The target was the ribonuclease VapC: MRVIDSSAWIEWLTKSAAGTRLQAEIPERDQCIVPTIVQLELSKWLAREKDEEAVDSFIAYTATCMVVSLDTTLARRAAEISAAHKLATADAIIYATAERHDADILTCDAHFKDLERVIYIDKKD

The starting binder was a nanobody (VHH): QLQLQESGPGLVKPSETLSLTCTVSGGSVIERLRGWSWIRQPPGKGLEWIGHIDDKGGTSYNPSLKNRVTISVDTSKNQFSLKLSSVTAADTAVYYCARSLFEGMPFPSRGQGTLVTVSS

In silico complex, binder last:
């Protein structure tokens, strides 16, 4: 099971150099956990950078994955993680979601770089 | 109002190459954060993904068809194309071109489809 962080989705969708390197790490859809905060972040980014058809396509794709909502227990755990690891709210929710499901995190965001459960792909090489 | 229109022969003989073209109108065949797919539906069966070409020319093909499939883009004609070699009766299907963000299914935007029959 693997969570794809918003930064990795963006690199993969844009076919950047980092997106090409992370291709082998993209899980099968039934092994892909999608926190709803990632759906929120990608929906905002795709609406800004492209159009509503791109947003609908992303939502339809992620609906074939394991979508995980932010519930009370997860929200409380994310607050602890945010404080402990100095993560922004969205990143802490993503980390807490991976922790709950005993999953790793695929990311291009350096804020995750040295944390447990993280597969970090550097944007610069 | 993007429109996709499939064109090509409706009848292909066994062992020959199936060749289809998708004409894109109301938009560009080169679009950032967009790619193009071919899909098909054999009679009485579900949709099958054939392959995808992205905005940078990278291709990905269904492994069951990989050695027989070529997808290409012609920017001067605002088109993308499918070639499927060494066809058999099993390749008889309705073929669709589609605008897609992702390789594989699902395909929310596609053309009307064109029936291709493989027969002597």
């Amino acid at each position: 099971m693997r969570v794809i962080d918003s930064s990795a989705w963006i690199e993969w969708l844009t076919k950047s150099a980092a997106g090409t390197r992370l291709q082998a790490e993209i899980p099968e859809r039934d092994q892909c956990i999608v926190p709803t905060i990632v759906q929120l972040e990608l929906s905002k980014w795709l609406a800004r950078e492209k159009d509503e058809e791109a947003v609908d396509s992303f939502i339809a794709y992620t609906a074939t994955c394991m979508v995980v909502s932010l519930d009370t227990t997860l929200a409380r755990r994310a607050a602890e993680i945010s404080a402990a690891h100095k993560l922004a709210t969205a990143d802490a929710i993503i980390y807490a979601t991976a922790e709950r499901h005993d999953a790793d995190i695929l990311t291009c965001d350096a804020h995750f770089k040295d944390l447990e459960r993280v597969i970090y792909i550097d944007k610069k090489d | 109002q993007l429109q996709l229109q499939e064109s090509g022969p409706g009848l292909v003989k066994p062992s020959e190459t199936l060749s289809l073209t998708c004409t894109v109108s109301g938009g560009s065949v080169i679009e950032r954060l967009r790619g193009w797919s071919w899909i098909r539906q054999p009679p009485g069966k579900g949709l099958e993904w054939i392959g995808h070409i992205d905005d940078k020319g990278g291709t990905s093909y269904n492994p069951s068809l990989k050695n027989r499939v070529t997808i290409s883009v012609d920017t001067s004609k605002n088109q993308f194309s499918l070639k499927l070699s060494s066809v058999t009766a099993a390749d008889t299907a309705v073929y669709y071109c589609a605008r897609s963000l992702f390789e594989g299914m699902p395909f929310p935007s596609r053309g009307q489809g064109t029936l291709v029959t493989v027969s002597s």

The site was largely helical, with a hydrophobic patch (target Trp9, Trp12, Leu13, Phe58 and Tyr61) and a charged stretch (target Glu49, Lys50, Asp51 and Glu53). The nanobody's CDR3 covered the patch, CDR1 faced the charged stretch, and CDR2 met the target's Lys15. Residues are numbered sequentially along each chain, without an antibody numbering scheme. All structures and effects on binding were computed, and none was tested by experiment.

## Round 1: F102V

The CDR3 mutation F102V weakened the modelled interaction relative to the starting design. The binder's Phe102 had rested against target Trp9, Trp12, Leu13, Phe58 and Tyr61, whereas the valine variant could not be placed reliably. The starting interface may have depended on the ring's broad hydrophobic contact.

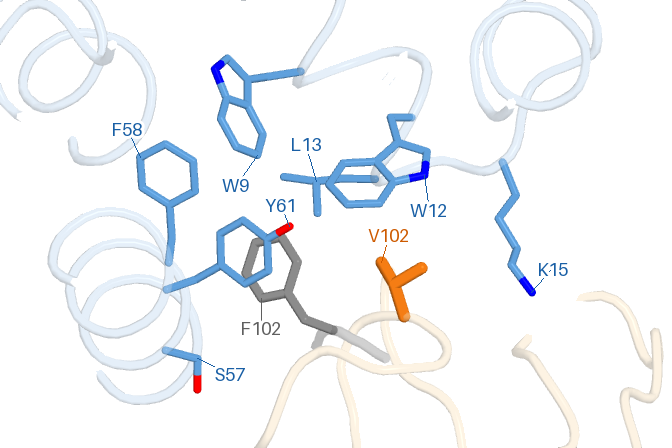
F102V is shown with the old side chain in gray, the new one in orange, and target residues including Trp9, Trp12 and Tyr61 in blue. Each close-up shows one of several predicted models, with close polar atoms joined by dashes; the text goes by what most predictions agree on, which may be fewer bonds.

## Round 2: V29I

With V29I in CDR1, the modelled interaction was weaker than in the starting design, which remained the running best. The binder's Val29 had no consistent contact with the target, and the variant's position was uncertain, so contacts did not explain the loss.

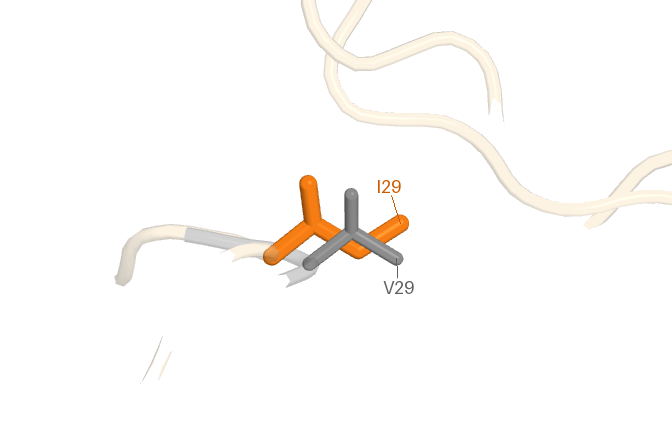
V29I is shown with no target residue near enough to draw.

## Round 3: R32Y/M105I

R32Y/M105I strengthened the modelled interaction and became the running best. The binder's Arg32 had formed a salt bridge and a hydrogen bond with target Glu49. Tyr32 instead lay against target Thr14, retaining a backbone hydrogen bond to Lys50. In CDR3, Met105's backbone hydrogen bond to target Arg29 gave way to a faint contact from Ile105. These exchanges offered no clear reason for the gain, and neither mutation was tested alone.

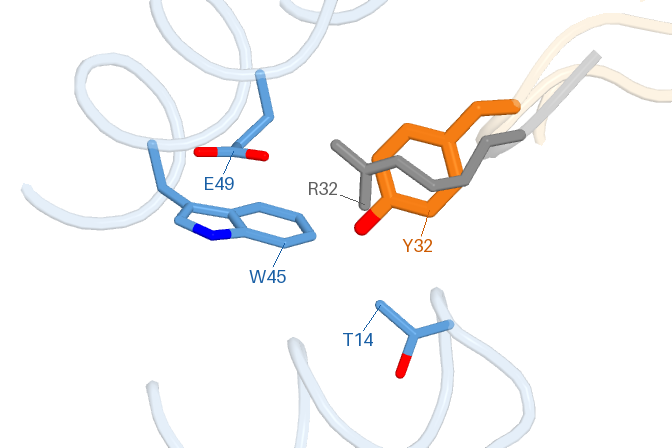
R32Y is shown beside target Thr14, Trp45 and Glu49.

## Round 4: R34Y

R34Y made the modelled interaction much stronger and was carried forward. In CDR1, Arg34 had formed salt bridges with target Asp51 and Glu53 but sat close to the positive Lys50. Tyr34 packed against these residues and Ala54, and hydrogen-bonded to Asp51 and the Ala54 backbone. A neutral ring with a polar tip probably suited this mixed-charge surface by combining packing and hydrogen bonding without repulsion. The gain came despite the loss of other polar contacts to target Lys50 and Lys15.

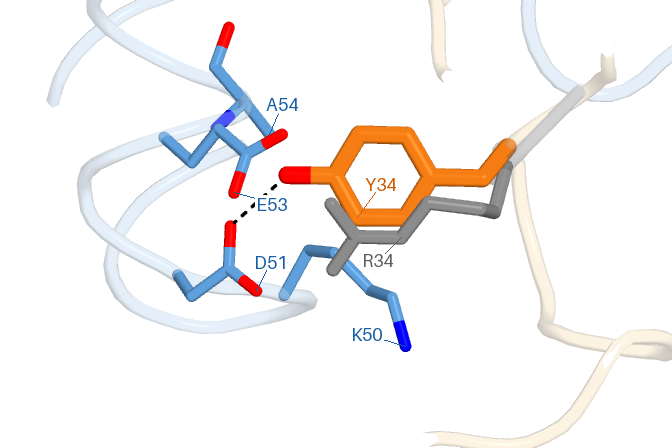
R34Y is shown with target Lys50, Asp51, Glu53 and Ala54.

## Round 5: F102V

On the new running best, F102V left the modelled interaction essentially unchanged and was not kept. Valine reached only Trp12 and Tyr61 of the target's patch, while the binder's Leu101 gained contact with target Phe58 and its Glu31 paired with target Lys50. The contrast with round 1 suggested that an interface better anchored elsewhere could tolerate a smaller side chain here.

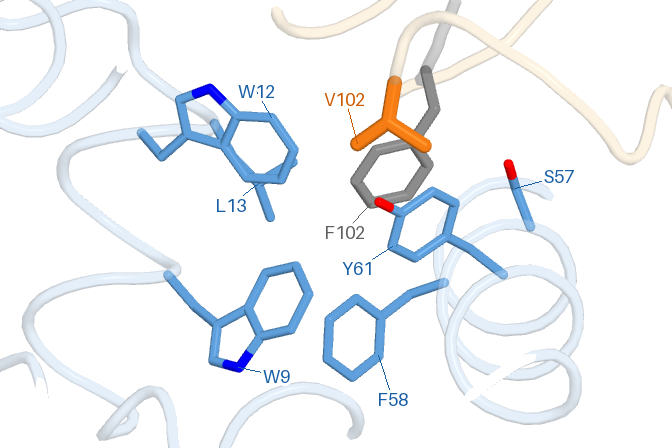
F102V is shown among target Trp9, Trp12, Leu13, Phe58 and Tyr61.

## Round 6: E31L/D54Y

The modelled interaction became much weaker with E31L/D54Y. The binder's Glu31 in CDR1 had grazed target Lys50, and its Asp54 in CDR2 had rested on target Lys15. No dependable arrangement emerged for the variant. Removing negative charges near lysines was a plausible cause, although the mutations' effects could not be separated.

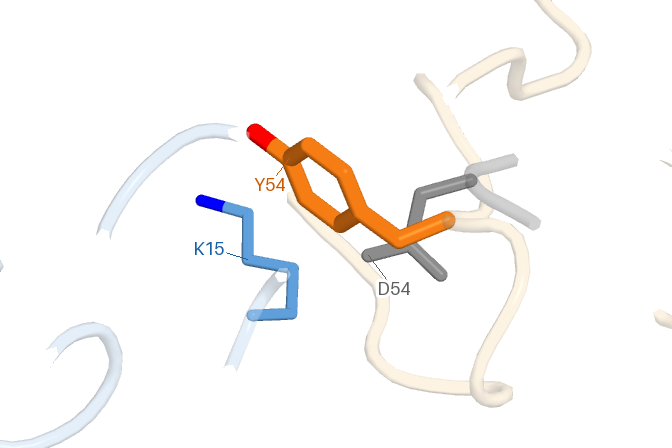
D54Y is shown next to target Lys15.

## Round 7: L101V

Shortening a CDR3 side chain through L101V weakened the modelled interaction. Leu101 had contacted target Leu13, Leu46, Ala54 and Ser57, of which valine retained only Ala54 and Ser57. Leucine's extra length apparently mattered for reaching the target's hydrophobic leucines.

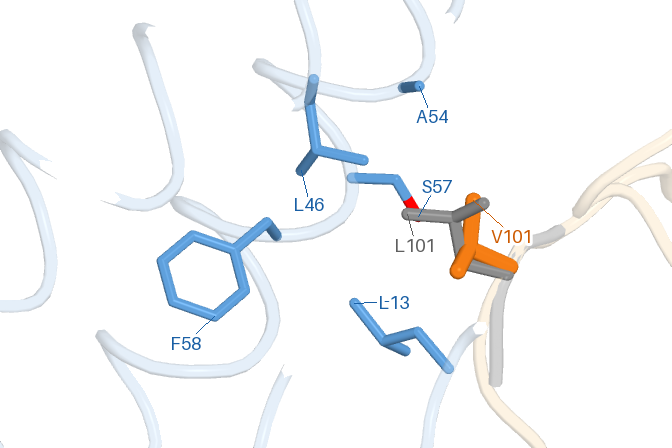
L101V is shown with target Leu13, Leu46, Ala54, Ser57 and Phe58.

## Round 8: Y34N/F102I

Y34N/F102I gave a weaker modelled interaction. The binder's Asn34 only brushed target Lys50, losing tyrosine's packing and hydrogen bonds. Its Ile102 held on to target Trp12, Leu13 and Tyr61 but missed Trp9 and Phe58. Since this background had tolerated valine at 102, the loss of Tyr34 was the likelier cause, though it was not isolated.

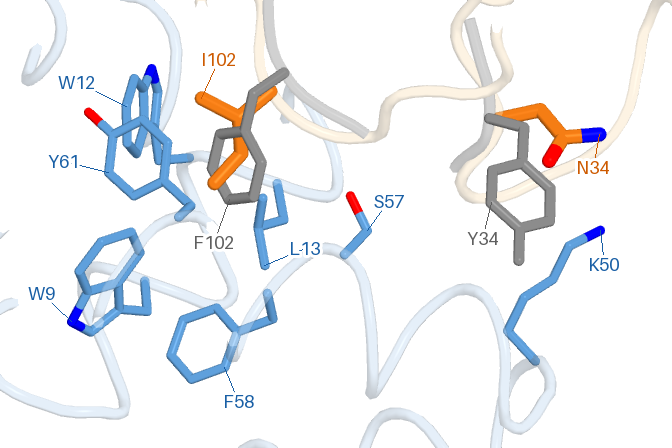
Y34N/F102I is shown with target residues including Trp12, Leu13, Lys50 and Tyr61.

## Round 9: D54A

After D54A in CDR2, the modelled interaction was weaker. Alanine still touched target Lys15, as aspartate had, but the binder's neighbouring Asp55 lost its salt bridge to that lysine, and its Lys56 lost contact too. Asp54 may therefore have helped position the loop while supplying a complementary charge.

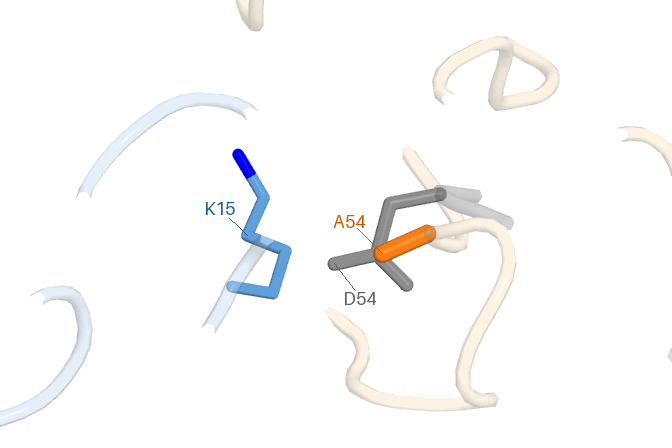
D54A is shown beside target Lys15.

## Round 10: Y32K/L33F

Y32K/L33F made no appreciable difference to the modelled interaction, so the round 4 design remained the running best. In CDR1, Lys32 replaced tyrosine's glancing contacts with a salt bridge to target Glu49. Phe33 kept leucine's contacts with target Thr14 and Trp45 and added Leu13, Glu49 and Lys50. Meanwhile, CDR3 lost some packing against target Leu46 and Ser57, which may have offset these additions.

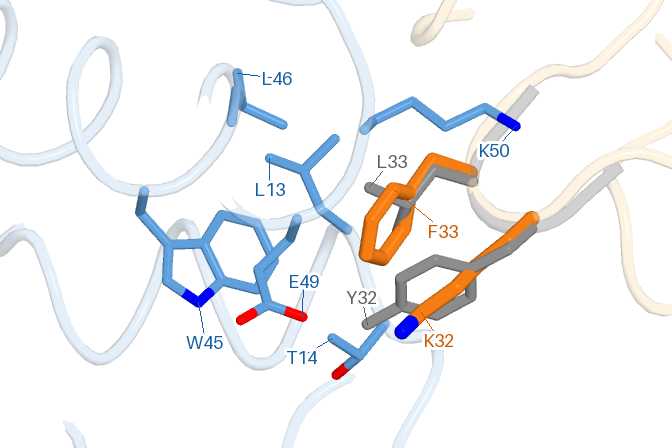
Y32K/L33F is shown with target Leu13, Thr14, Trp45, Glu49 and Lys50.

## Round 11: Y34R/G104P

Y34R/G104P sharply weakened the modelled interaction, and the variant had no well-defined placement. Restoring the binder's Arg34 undid round 4, removing the ring that had lain against target Lys50, Asp51, Glu53 and Ala54. In CDR3, Gly104 had only skimmed target Arg29. Proline could have restricted that loop, but its share of the loss was unknown.

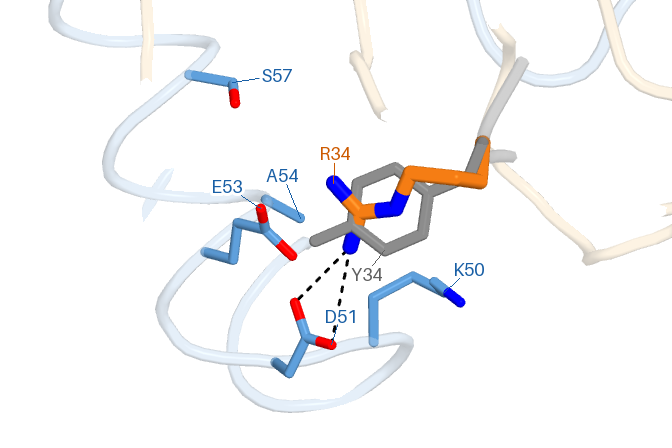
Y34R is shown with target Lys50, Asp51, Glu53, Ala54 and Ser57.

## Round 12: I105F/F107G

With I105F/F107G in CDR3, the modelled interaction grew much stronger, giving a new running best. In the preceding one, Ile105 had made a backbone hydrogen bond to target Arg29. Phe105 spread across target Arg29, Ala60, Tyr61 and Thr64. The binder's Phe107 had lacked a stable contact, and Gly107 lightly touched target Ser57. The new ring probably extended the hydrophobic interface, and glycine may have let the loop settle, but the gain belonged to the pair.

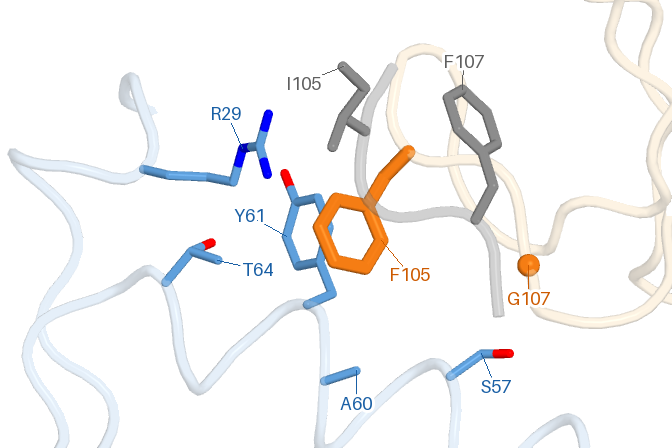
I105F/F107G is shown with target Arg29, Ser57, Ala60, Tyr61 and Thr64.

## Round 13: K56T/L101G

A much weaker modelled interaction followed K56T/L101G. The binder's Lys56 had lain along target Lys15, and its Leu101 against target Leu13, Ala54 and Ser57. The variant could not be positioned with confidence. A penalty for removing the leucine side chain would agree with round 7, although K56T could also have contributed.

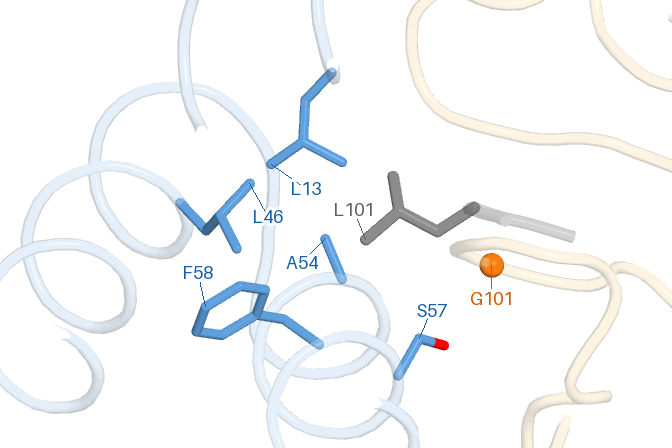
L101G is shown among target Leu13, Leu46, Ala54, Ser57 and Phe58.

## Round 14: D54H/G107S

D54H/G107S weakened the modelled interaction. The binder's His54 maintained contact with target Lys15, but the salt bridge from binder Asp55 disappeared, as it had with alanine at 54. Ser107 exchanged glycine's faint contact with target Ser57 for one with Glu53. The recurring loss at Lys15 suggested a role for aspartate without ruling out a cost from serine.

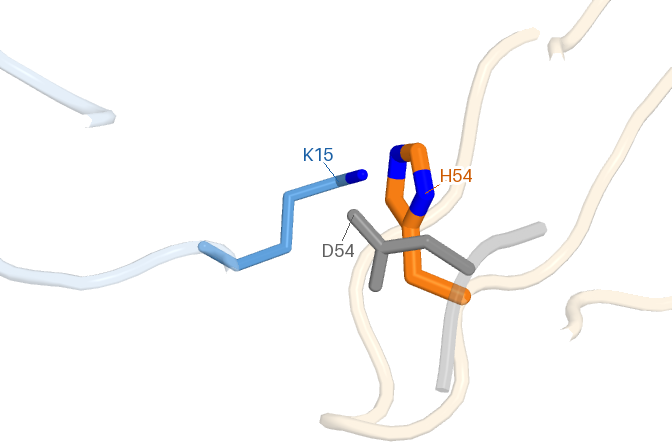
D54H is shown alongside target Lys15.

## Round 15: Y32N/Y34P

The CDR1 pair Y32N/Y34P left the modelled interaction far weaker. Binder position 32 made only marginal contacts before and after. Pro34, however, had no lasting contact, whereas tyrosine had engaged target Lys50, Asp51 and Ala54. Losing that packing and hydrogen bonding probably mattered, and proline may also have distorted the loop.

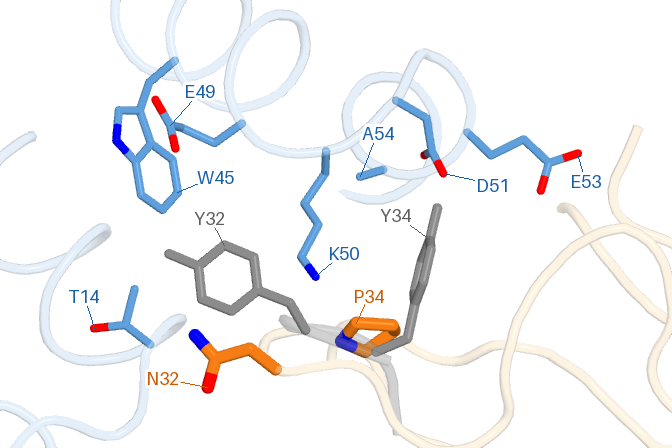
Y32N/Y34P is shown with target residues including Glu49, Lys50, Asp51 and Ala54.

## Round 16: Y32R/F105I

The modelled interaction weakened with Y32R/F105I. The binder's Arg32 recovered its salt bridge to target Glu49 and its backbone hydrogen bond to Lys50. Its Ile105 touched target Arg29 and Tyr61 but fell short of Ala60 and Thr64. The smaller footprint was a plausible cause, though the return of arginine was not tested separately.

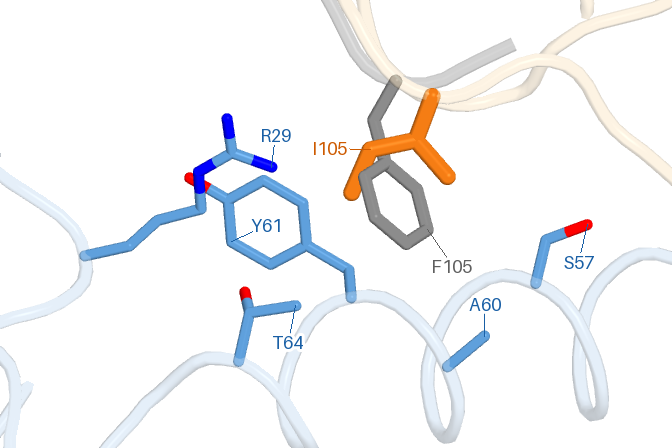
F105I is shown with target Arg29, Ala60, Tyr61 and Thr64.

## Round 17: F105E/S109Y

F105E/S109Y in CDR3 greatly weakened the modelled interaction. Glu105 formed a salt bridge with target Arg29 but gave up the ring's contacts with Ala60, Tyr61 and Thr64. Tyr109 leaned on target Glu53 in place of serine's hydrogen bond. The new charge pair apparently could not make up for these losses.

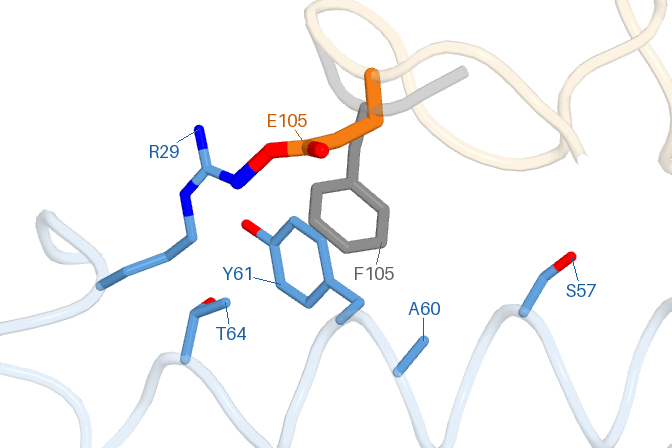
F105E is shown near target Arg29, Ala60, Tyr61 and Thr64.

## Round 18: Y34G/R99K

Y34G/R99K produced a much weaker modelled interaction. The binder's Gly34 preserved none of tyrosine's contacts with target Lys50, Asp51 and Ala54. In CDR3, Arg99 had formed a salt bridge with target Glu53. Lys99 still touched that residue but paired with target Asp51, close to the positive Lys50. Both lost packing and charge repulsion may have contributed.

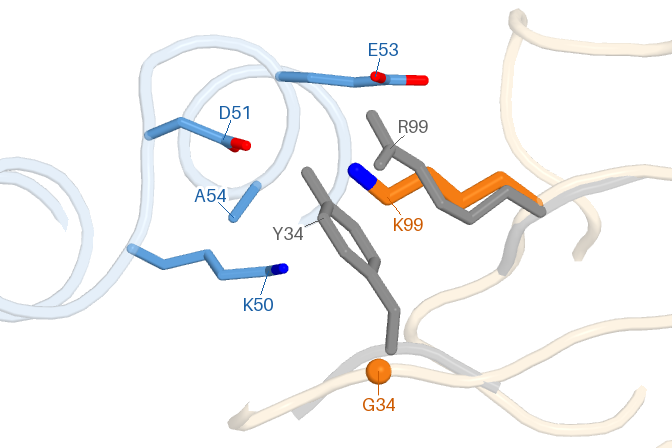
Y34G/R99K is shown with target Lys50, Asp51, Glu53 and Ala54.

## The resulting design

The best design overall came from round 12 and carried R32Y/R34Y/M105F/F107G relative to the start. Its modelled interaction was much stronger than the starting design's, and its interface was predicted with confidence.

Its sequence was: QLQLQESGPGLVKPSETLSLTCTVSGGSVIEYLYGWSWIRQPPGKGLEWIGHIDDKGGTSYNPSLKNRVTISVDTSKNQFSLKLSSVTAADTAVYYCARSLFEGFPGPSRGQGTLVTVSS

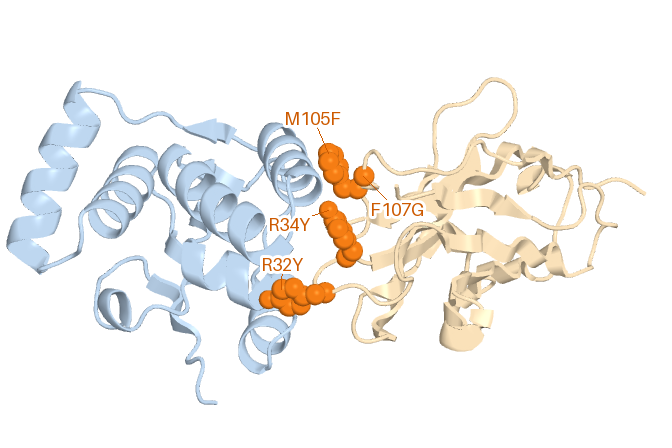
The whole complex is shown with the target in pale blue, the binder in pale orange, and side chains that differ from the start as orange spheres.

## What the target wanted from a binder

The predictions favored tyrosine at binder position 34, where a neutral ring could pack and hydrogen-bond among target Lys50, Asp51 and Ala54. In CDR3, they favored leucine at 101, long enough to reach target Leu13, and phenylalanine at 105, accompanied by glycine at 107, to cover target Arg29, Ala60, Tyr61 and Thr64. The binder's Phe102 covered the aromatic patch most fully, although valine was tolerated in a stronger background. Its Leu33 added hydrophobic contact around target Trp45, where phenylalanine was also accommodated alongside Y32K.

Around this packing, the preferred design placed binder Asp54 and Asp55 by target Lys15, and binder Arg99 and Ser109 by target Glu53. The predictions argued against arginine at 34, a shorter side chain at 101 and loss of the negative charge at 54. On the less direct evidence of paired mutations, they also disfavored small residues or proline at 34, and exchanging the ring at 105 for a smaller or charged side chain, even one that formed a salt bridge.